# Reading an Antibody Interface on a VOC Domain-Containing Protein

Our target is a VOC domain-containing protein from Alphaproteobacteria: MANYTAAARSNYFRVKNPKAFRRWCNRLNLDIIQPDEDGPESFFAITPSDDDTGCWPSFHPESDEEIDIHQELAPHLDPRDVAILMQSGHEKLRFITGFATAVHADGRTVSISLRDIYDRAREEFGQDLSITEAIY

Our starting binder is an antibody Fv: VH: QVQLQQSGPELVRPGVSVKISCKGSGYKFKNGFIHWVKQSHAESLEWIGVIVVKKREPNYNQKFKDKATMTVDISSSTAYLELARLTSEDSAIYYCARESPYDDYIAYWGQGTLVTVSS VL: DIVMTQTPKFLLVSAGDKVTITCKASQSVDDDVTWYQQKPGQSPKLLIYYASSRNAGVPDRFTGSGYGTDFTFTISTVQAEDLAVYFCQQFYSETETFGGGTKVEIK

The two are predicted to dock like this:
């Protein structure tokens, strides 16, 4: 029984080759979500499959080698779009996690996490204030 | 080693069905993508389709949609091809094949199963 | 369906000759092309993937090239054991298709 529970999903984006993208998702145990109506171009979102973690995969299912899902996704992206991958999780009230990564088709990424709030509070309110962590 | 072991030759009459098996070993079978390919003669390969083993989701070549049924039994690591209402045009060697674990191309082939439909 | 037009259908060559086989796709398949060798009585064997990458254990004399619609497979110095039928395949589209095959015989 895992103590940590997560949920993850992406925004909607277009891909260069839908067949190759669907195969990649299947190899990494990612489920695809599509909008209600097809326009002239198909949009895709992804979630981790219904496994016990709910996290974005960090290891290849066959080889167990470490992967970077953002770098694997980037070649599939249509250059007009940015993929946003979000994940949140918790272990009861001991801690809460949240992070998101934006992925560009050329492999560049930008990431944020909930922990960024501590530094931002210090930048806005001053360095001499007491900020305890939101954990047990 | 990745191995795909197919069932033995079939000699059948027209109008019946046949079910060919393909047992995979040397890899995590449920992670595999199994293709089926028909070879009517030495210079004729036709793609029948692919099944995503984990999801039990087949994708058929439209030409074979009313002829072929692809299924899997994950517990026995076995894929199946069923061919319905056989005619002499169905006489061929049928291969199962497995994709690369990383990419979409076929990397490993079974030994083939000869199906002969005789009147 | 994407048609893979493979030429020639037949080659009779001497050991040491260069063999060139082409496949033309009816529309772009990027580099999603494989080449297979099938020796008499055997299953097909993967030689080249992604148009130009040699599979593990494949000798250097086998090469491939191309992108888009025009693909070339070459045996630089053919040997007696290279007697086989060679096939291209595109795996770009949902329905994958093979070329018509090239039978290579050695004098």
């Amino acid at each position: 029984m895992a103590n940590y529970t997560a949920a993850a999903r992406s925004n909607y984006f277009r891909v260069k080759n839908p067949k190759a993208f669907r195969r990649w998702c299947n190899r990494l145990n990612l489920d695809i979500i599509q909008p209600d109506e097809d326009g002239p171009e198909s949009f895709f979102a992804i979630t981790p499959s219904d496994d016990d973690t709910g996290c974005w995969p960090s290891f290849h299912p066959e080889s167990d080698e470490e992967i970077d899902i953002h770098q694997e996704l980037a070649p599939h992206l249509d250059p007009r779009d940015v993929a946003i991958l979000m994940q949140s999780g918790h272990e009861k009230l001991r801690f809460i996690t949240g992070f998101a990564t934006a992925v560009h088709a050329d492999g560049r990424t930008v990431s944020i996490s909930l922990r960024d709030i501590y530094d931002r509070a210090r930048e806005e309110f001053g360095q001499d204030l007491s900020i305890t962590e939101a954990i047990y | 080693q990745v191995q795909l072991q197919q069932s033995g030759p079939e000699l059948v009459r027209p109008g019946v069905s046949v079910k060919i098996s393909c047992k995979g070993s040397g890899y995590k079978f449920k992670n595999g993508f199994i293709h089926w390919v028909k070879q009517s003669h030495a210079e004729s390969l036709e793609w029948i389709g692919v099944i995503v083993v984990k999801k039990r989701e087949p994708n058929y070549n439209q030409k074979f949609k009313d002829k072929a049924t692809m299924t899997v039994d994950i517990s026995s690591s076995t894929a199946y091809l069923e061919l319905a209402r056989l005619t002499s045009e169905d006489s061929a060697i049928y291969y199962c094949a497995r994709e690369s674990p990383y990419d979409d191309y076929i990397a490993y082939w079974g030994q083939g199963t000869l199906v002969t439909v005789s009147s | 369906d994407i048609v893979m037009t493979q030429t020639p259908k037949f080659l009779l060559v001497s050991a040491g000759d260069k063999v060139t086989i082409t496949c033309k796709a009816s529309q772009s398949v990027d580099d999603d092309v494989t080449w297979y060798q099938q020796k008499p009585g055997q299953s097909p064997k993967l030689l080249i993937y992604y148009a130009s990458s040699r599979n593990a254990g494949v000798p250097d004399r086998f090469t491939g090239s191309g992108y888009g619609t025009d693909f070339t497979f070459t045996i630089s110095t053919v040997q007696a054991e290279d007697l086989a039928v060679y096939f291209c395949q595109q795996f770009y589209s949902e329905t994958e298709t093979f070329g018509g095959g090239t039978k290579v015989e050695i004098k």

The site has two characters. A helical part carries the basic target residues K19, R22, R23 and R27, along with A20 and N26, and is flanked by N17 and N29 in loops. A separate target loop, running from H60 to E65, carries the acidic E62, D64 and E65.

We'll call the binder's heavy and light chains HC and LC, numbering each sequentially rather than by an antibody convention. Every variant is built on, and compared with, the best design so far, which we call the template. All the structures and binding effects here come from calculation, not experiment.

## The center of the interface

We begin with HC F33H/D104E plus LC E94F, which is predicted to diminish binding sharply. In the template, HC F33 lies against target R23, N26 and R27, HC D104 forms a salt bridge with target R27, and LC E94 pairs with target R22. The variant cannot be placed reliably on the target, so we have no new contacts to inspect and cannot single out a mutation.

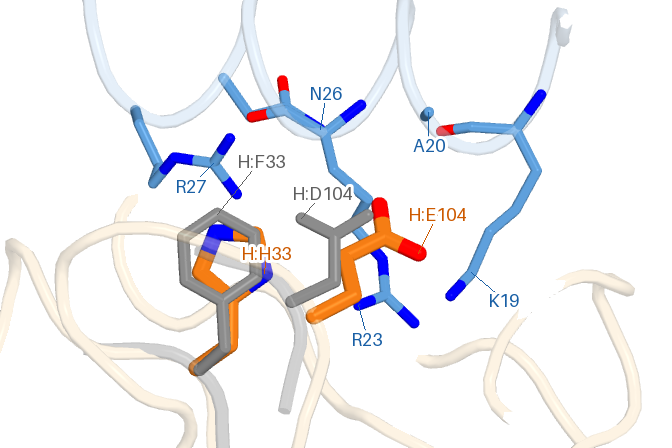
HC F33H/D104E is overlaid on the template's pose near target R23, N26 and R27, with old side chains in gray, new ones in orange and target residues in blue. In every panel, a dashed line is a polar contact in that particular model; only those that persist from model to model count as bonds in the text.

Next, HC F33V with LC F91W/E94P is computed to be highly unfavorable. Again, no trustworthy binding geometry emerges. In the template, the backbone of LC F91 hydrogen-bonds to target K19, and LC E94 rests against that same lysine. Both variants so far replace the HC 33 phenyl ring and the LC 94 acid, so either loss could matter. We keep the starting design.

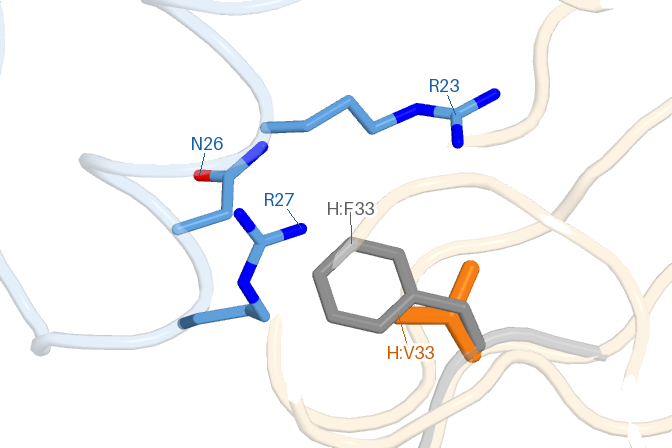
HC F33V is superimposed on the template's pose beside target R23, N26 and R27.

Now take HC V52I/R98K, which is expected to enhance affinity. Both positions keep their partners: HC I52 sits against target N26, and HC K98 retains the salt bridge to target E62. Elsewhere, HC N31 settles against target E62, while HC E99 gains packing with target R23 and a salt bridge to target R27. These conservative changes may let their neighbors fit more closely, though we cannot separate their effects. This becomes the template.

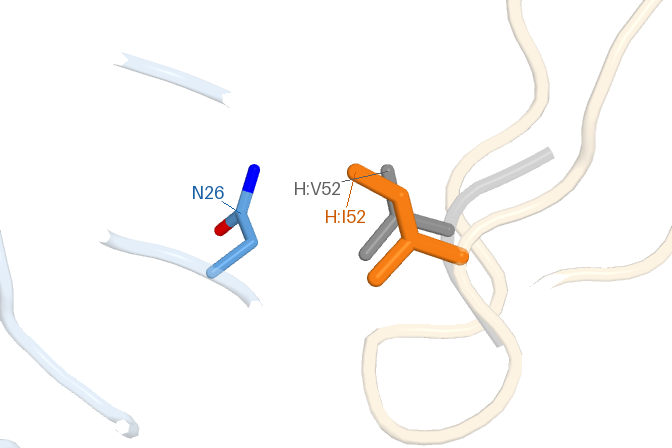
HC V52I is shown next to target N26.

## The heavy-chain rim and LC CDR3

HC Y27H, on its own, is predicted to diminish binding. Either ring only grazes target E62, and the contact changes appear in HC CDR3. There, Y102 loses its packing with target H60 and its backbone hydrogen bond to target R27, which bonds to the backbones of HC S100 and D103 instead. HC E99 also stops packing against target R23. Perhaps HC Y27 helps position the binding loops, and we retain it.

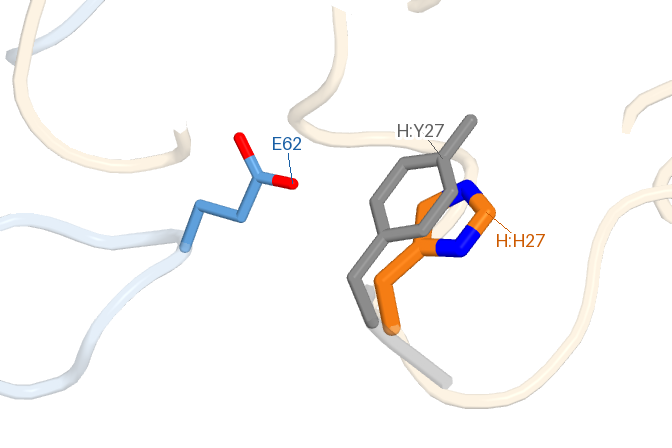
HC Y27H appears alongside target E62.

Combining HC K55S with LC Y92L is expected to reduce affinity greatly. The short serine loses the hydrogen bond that HC K55 makes to target N26. LC Y92 lies against target N17 and bonds to it through its backbone, whereas leucine only skims the surface. A new backbone bond from LC S93 to target K19 apparently cannot make up for loosening the hold on both asparagines.

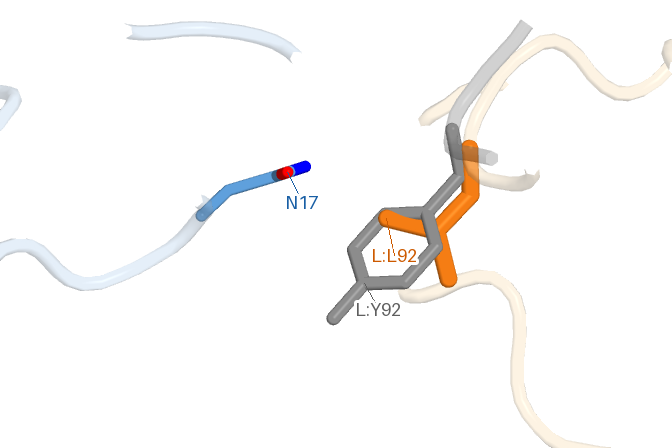
LC Y92L is seen with target N17.

LC Y92H/E96W is far inferior by the score. Histidine gives up the contacts with target N17, and tryptophan finds no stable partner where LC E96 forms salt bridges to target K19 and R23. The rearrangement spreads: HC E99 loses its bridge to target R27, and HC D104 trades its bridge to target K19 for one to R23. Removing an acid from this basic patch is a plausible cost, though it is not tested alone.

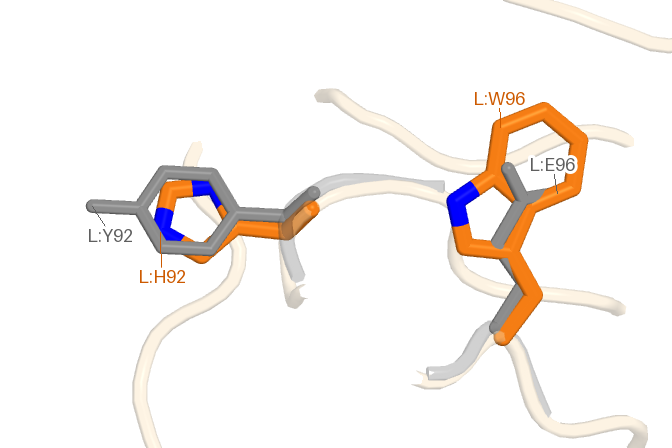
LC Y92H/E96W is shown with the template binder overlaid on the variant's pose.

The single mutation LC Y92W is predicted to boost binding. Tryptophan keeps both the backbone hydrogen bond and the packing with target N17, so no new contact explains the gain. A reasonable inference is that its broad ring covers the asparagine better, which also fits the poor contact made by the smaller leucine and histidine. LC W92 joins HC I52 and K98 in the template.

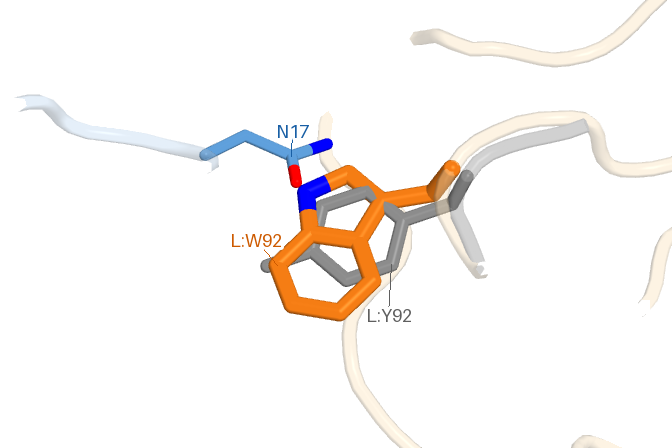
LC Y92W is drawn beside target N17.

## Along the acidic loop

HC Y27F/K28R is computed to be unfavorable. Arginine makes the same contacts as lysine: a hydrogen bond to the backbone of target P61, packing with target E62, and a salt bridge to target D64. Phenylalanine, like tyrosine, hardly reaches the target. The contacts leave this result unexplained, and the template stands.

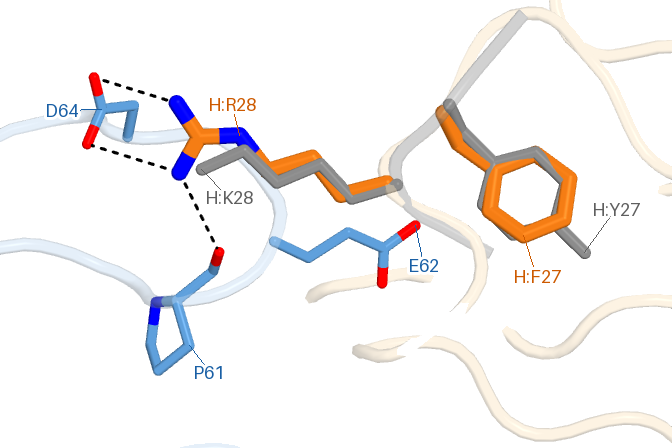
HC Y27F/K28R is shown with target P61, E62 and D64.

With HC Y102L/D104P, we get a variant expected to reduce affinity. Leucine still meets target H60 and keeps the backbone bond to target R27, but it has no hydroxyl, and the hydrogen bonds to target S63 and E65 disappear. Proline stays against target R23 but cannot replace the aspartate's salt bridge to target K19. HC P101 also loses its backbone bond to target H60, and LC E96 its bridge to target R23. Nonpolar contact seems a poor substitute for these polar links.

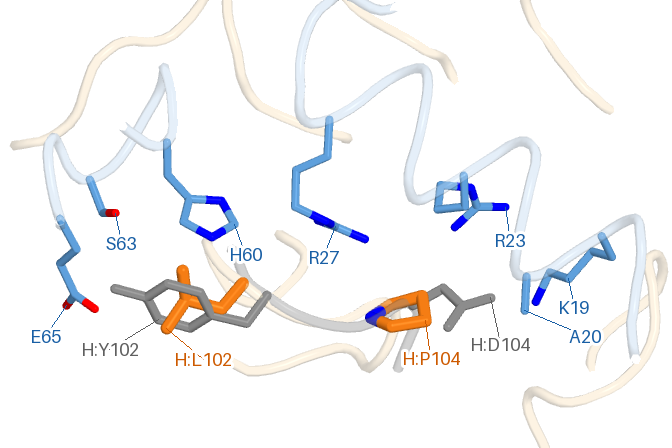
HC Y102L/D104P is displayed among target K19, R23, R27, H60, S63 and E65.

HC N31Y/K98R/D104P comes out inferior by the score. Tyrosine rests on target P61 and E62 as asparagine does, and arginine keeps the bridge to target E62. Proline again forfeits the bridge to target K19, and LC E96 again loses its bridge to target R23. That repetition casts suspicion on HC D104P, but this variant also reverses an earlier mutation and loses packing between HC K54 and target N29, and between HC P101 and target E62.

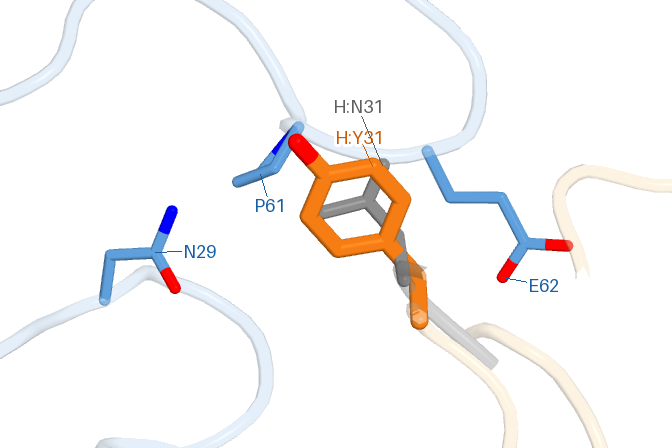
HC N31Y is pictured near target N29, P61 and E62.

## The CDR3 loops and their neighbors

Consider HC F33E/D104R with LC S93D, a combination computed to be strongly unfavorable. It yields no dependable model of the complex, so we reason from the template. LC S93 only brushes target K19, but HC D104 pairs with that lysine, and an arginine there could be repelled. HC F33 also loses its ring, so simply offering acids to the basic helix does not appear to compensate.

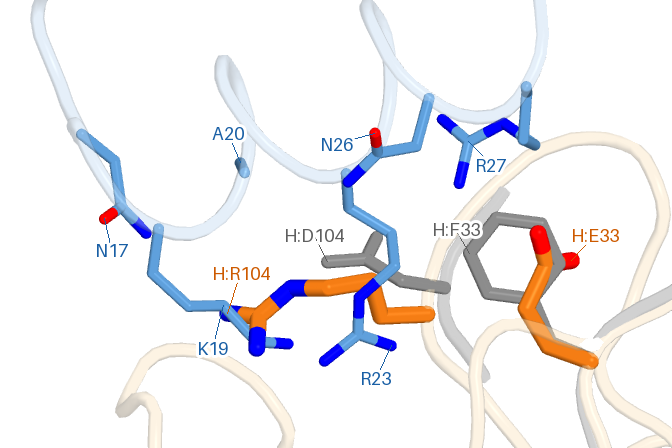
HC F33E/D104R is placed on the template's pose near target K19, R23, N26 and R27.

HC K98Q together with LC W92S is predicted to diminish binding substantially. Neutral glutamine loses the salt bridge to target E62, while serine loses the packing and backbone bond with target N17. The contacts that HC N31 and E99 gained with HC V52I/R98K vanish too. This fits a preference for positive charge at HC 98 and a large ring at LC 92, without telling us which matters more.

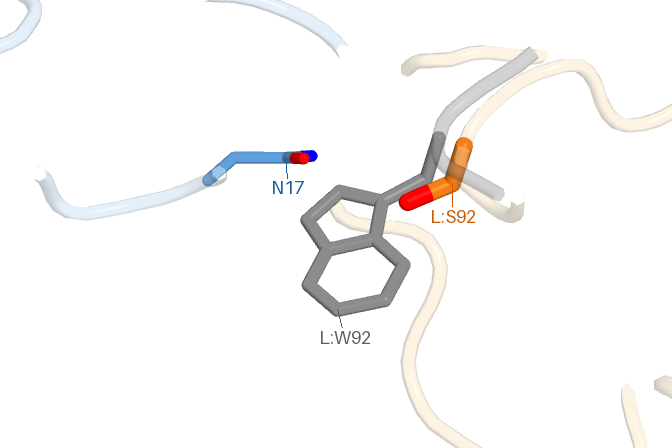
LC W92S is viewed next to target N17.

For HC Y27R/P101L, the result is markedly inferior by the score. Arginine makes no lasting target contact. Leucine still lies against target E62, but its backbone bonds to target R27 instead of H60. Meanwhile, HC K28 loses its links to target P61 and D64, and HC N31 slips off target P61. The proline's rigidity, the tyrosine's support, or both may keep the binder aligned with the acidic loop. Neither mutation is kept.

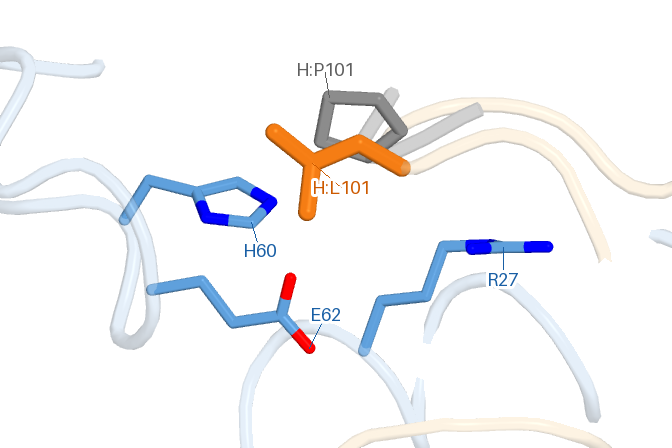
HC P101L is shown with target R27, H60 and E62.

HC K54L/D103S with LC F91Y is expected to enhance affinity. Leucine gives up the lysine's hydrogen bond and close packing with target N29. HC S103, like the aspartate, only grazes target R27, and LC Y91 keeps the backbone bond to target K19. HC Y102 even loses its backbone bond to target R27, so the contacts do not account for the gain. All three mutations enter the template, with none individually credited.

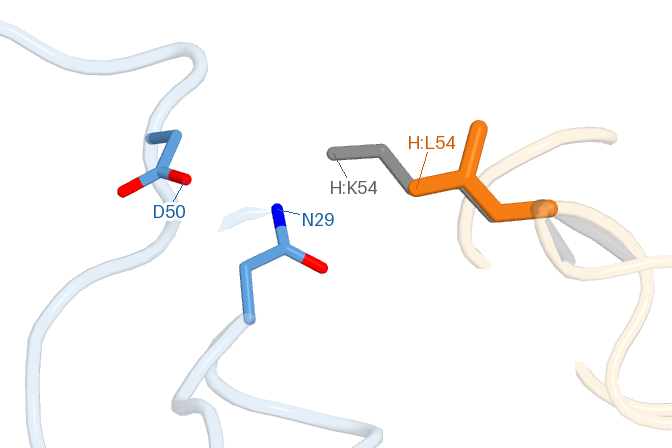
HC K54L is drawn with target N29 and D50.

## The whole interface

The best design carries HC V52I/K54L/R98K/D103S and LC F91Y/Y92W. It is far superior to the start by the score, and its interface is modelled with confidence.

Here is its sequence: VH: QVQLQQSGPELVRPGVSVKISCKGSGYKFKNGFIHWVKQSHAESLEWIGVIIVLKREPNYNQKFKDKATMTVDISSSTAYLELARLTSEDSAIYYCAKESPYSDYIAYWGQGTLVTVSS VL: DIVMTQTPKFLLVSAGDKVTITCKASQSVDDDVTWYQQKPGQSPKLLIYYASSRNAGVPDRFTGSGYGTDFTFTISTVQAEDLAVYFCQQYWSETETFGGGTKVEIK

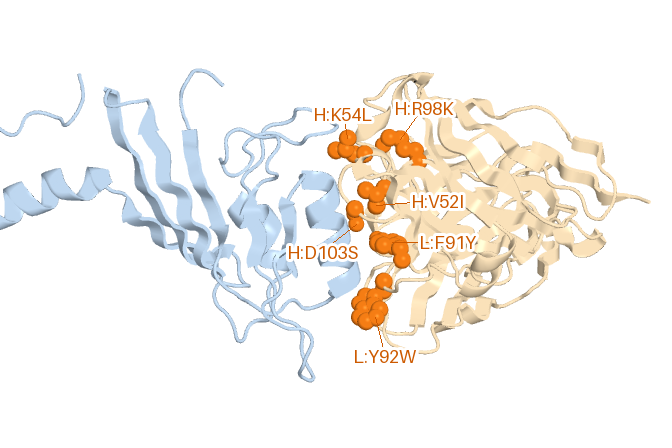
The whole complex shows the target in pale blue and the binder in pale orange, with side chains that differ from the start as orange spheres.

So what does this target want? Facing its basic helix, the predictions favor acids at HC 99, HC 104 and LC 96, paired with target K19, R23 and R27. Beside them, they favor keeping the phenyl ring of HC F33, with HC I52 and K55 against target N26 and LC E94 against target K19. At LC 92, they favor a large aromatic over target N17, with tryptophan the best tried.

Facing the acidic loop, the predictions favor lysines at HC 28 and 98 for target D64 and E62, proline at HC 101, and tyrosine at HC 102 to reach target S63 and E65. They also favor tyrosine at HC 27, despite its minimal direct contact, while HC 54 can do without its hydrogen bond to target N29.

They argue against removing or reversing the charges paired at the center of the site, shrinking LC 92, replacing HC F33, or putting proline at HC 104. Most of these lessons come from combined mutations, so the firmest are the two tested alone: tyrosine over histidine at HC 27, and tryptophan over tyrosine at LC 92.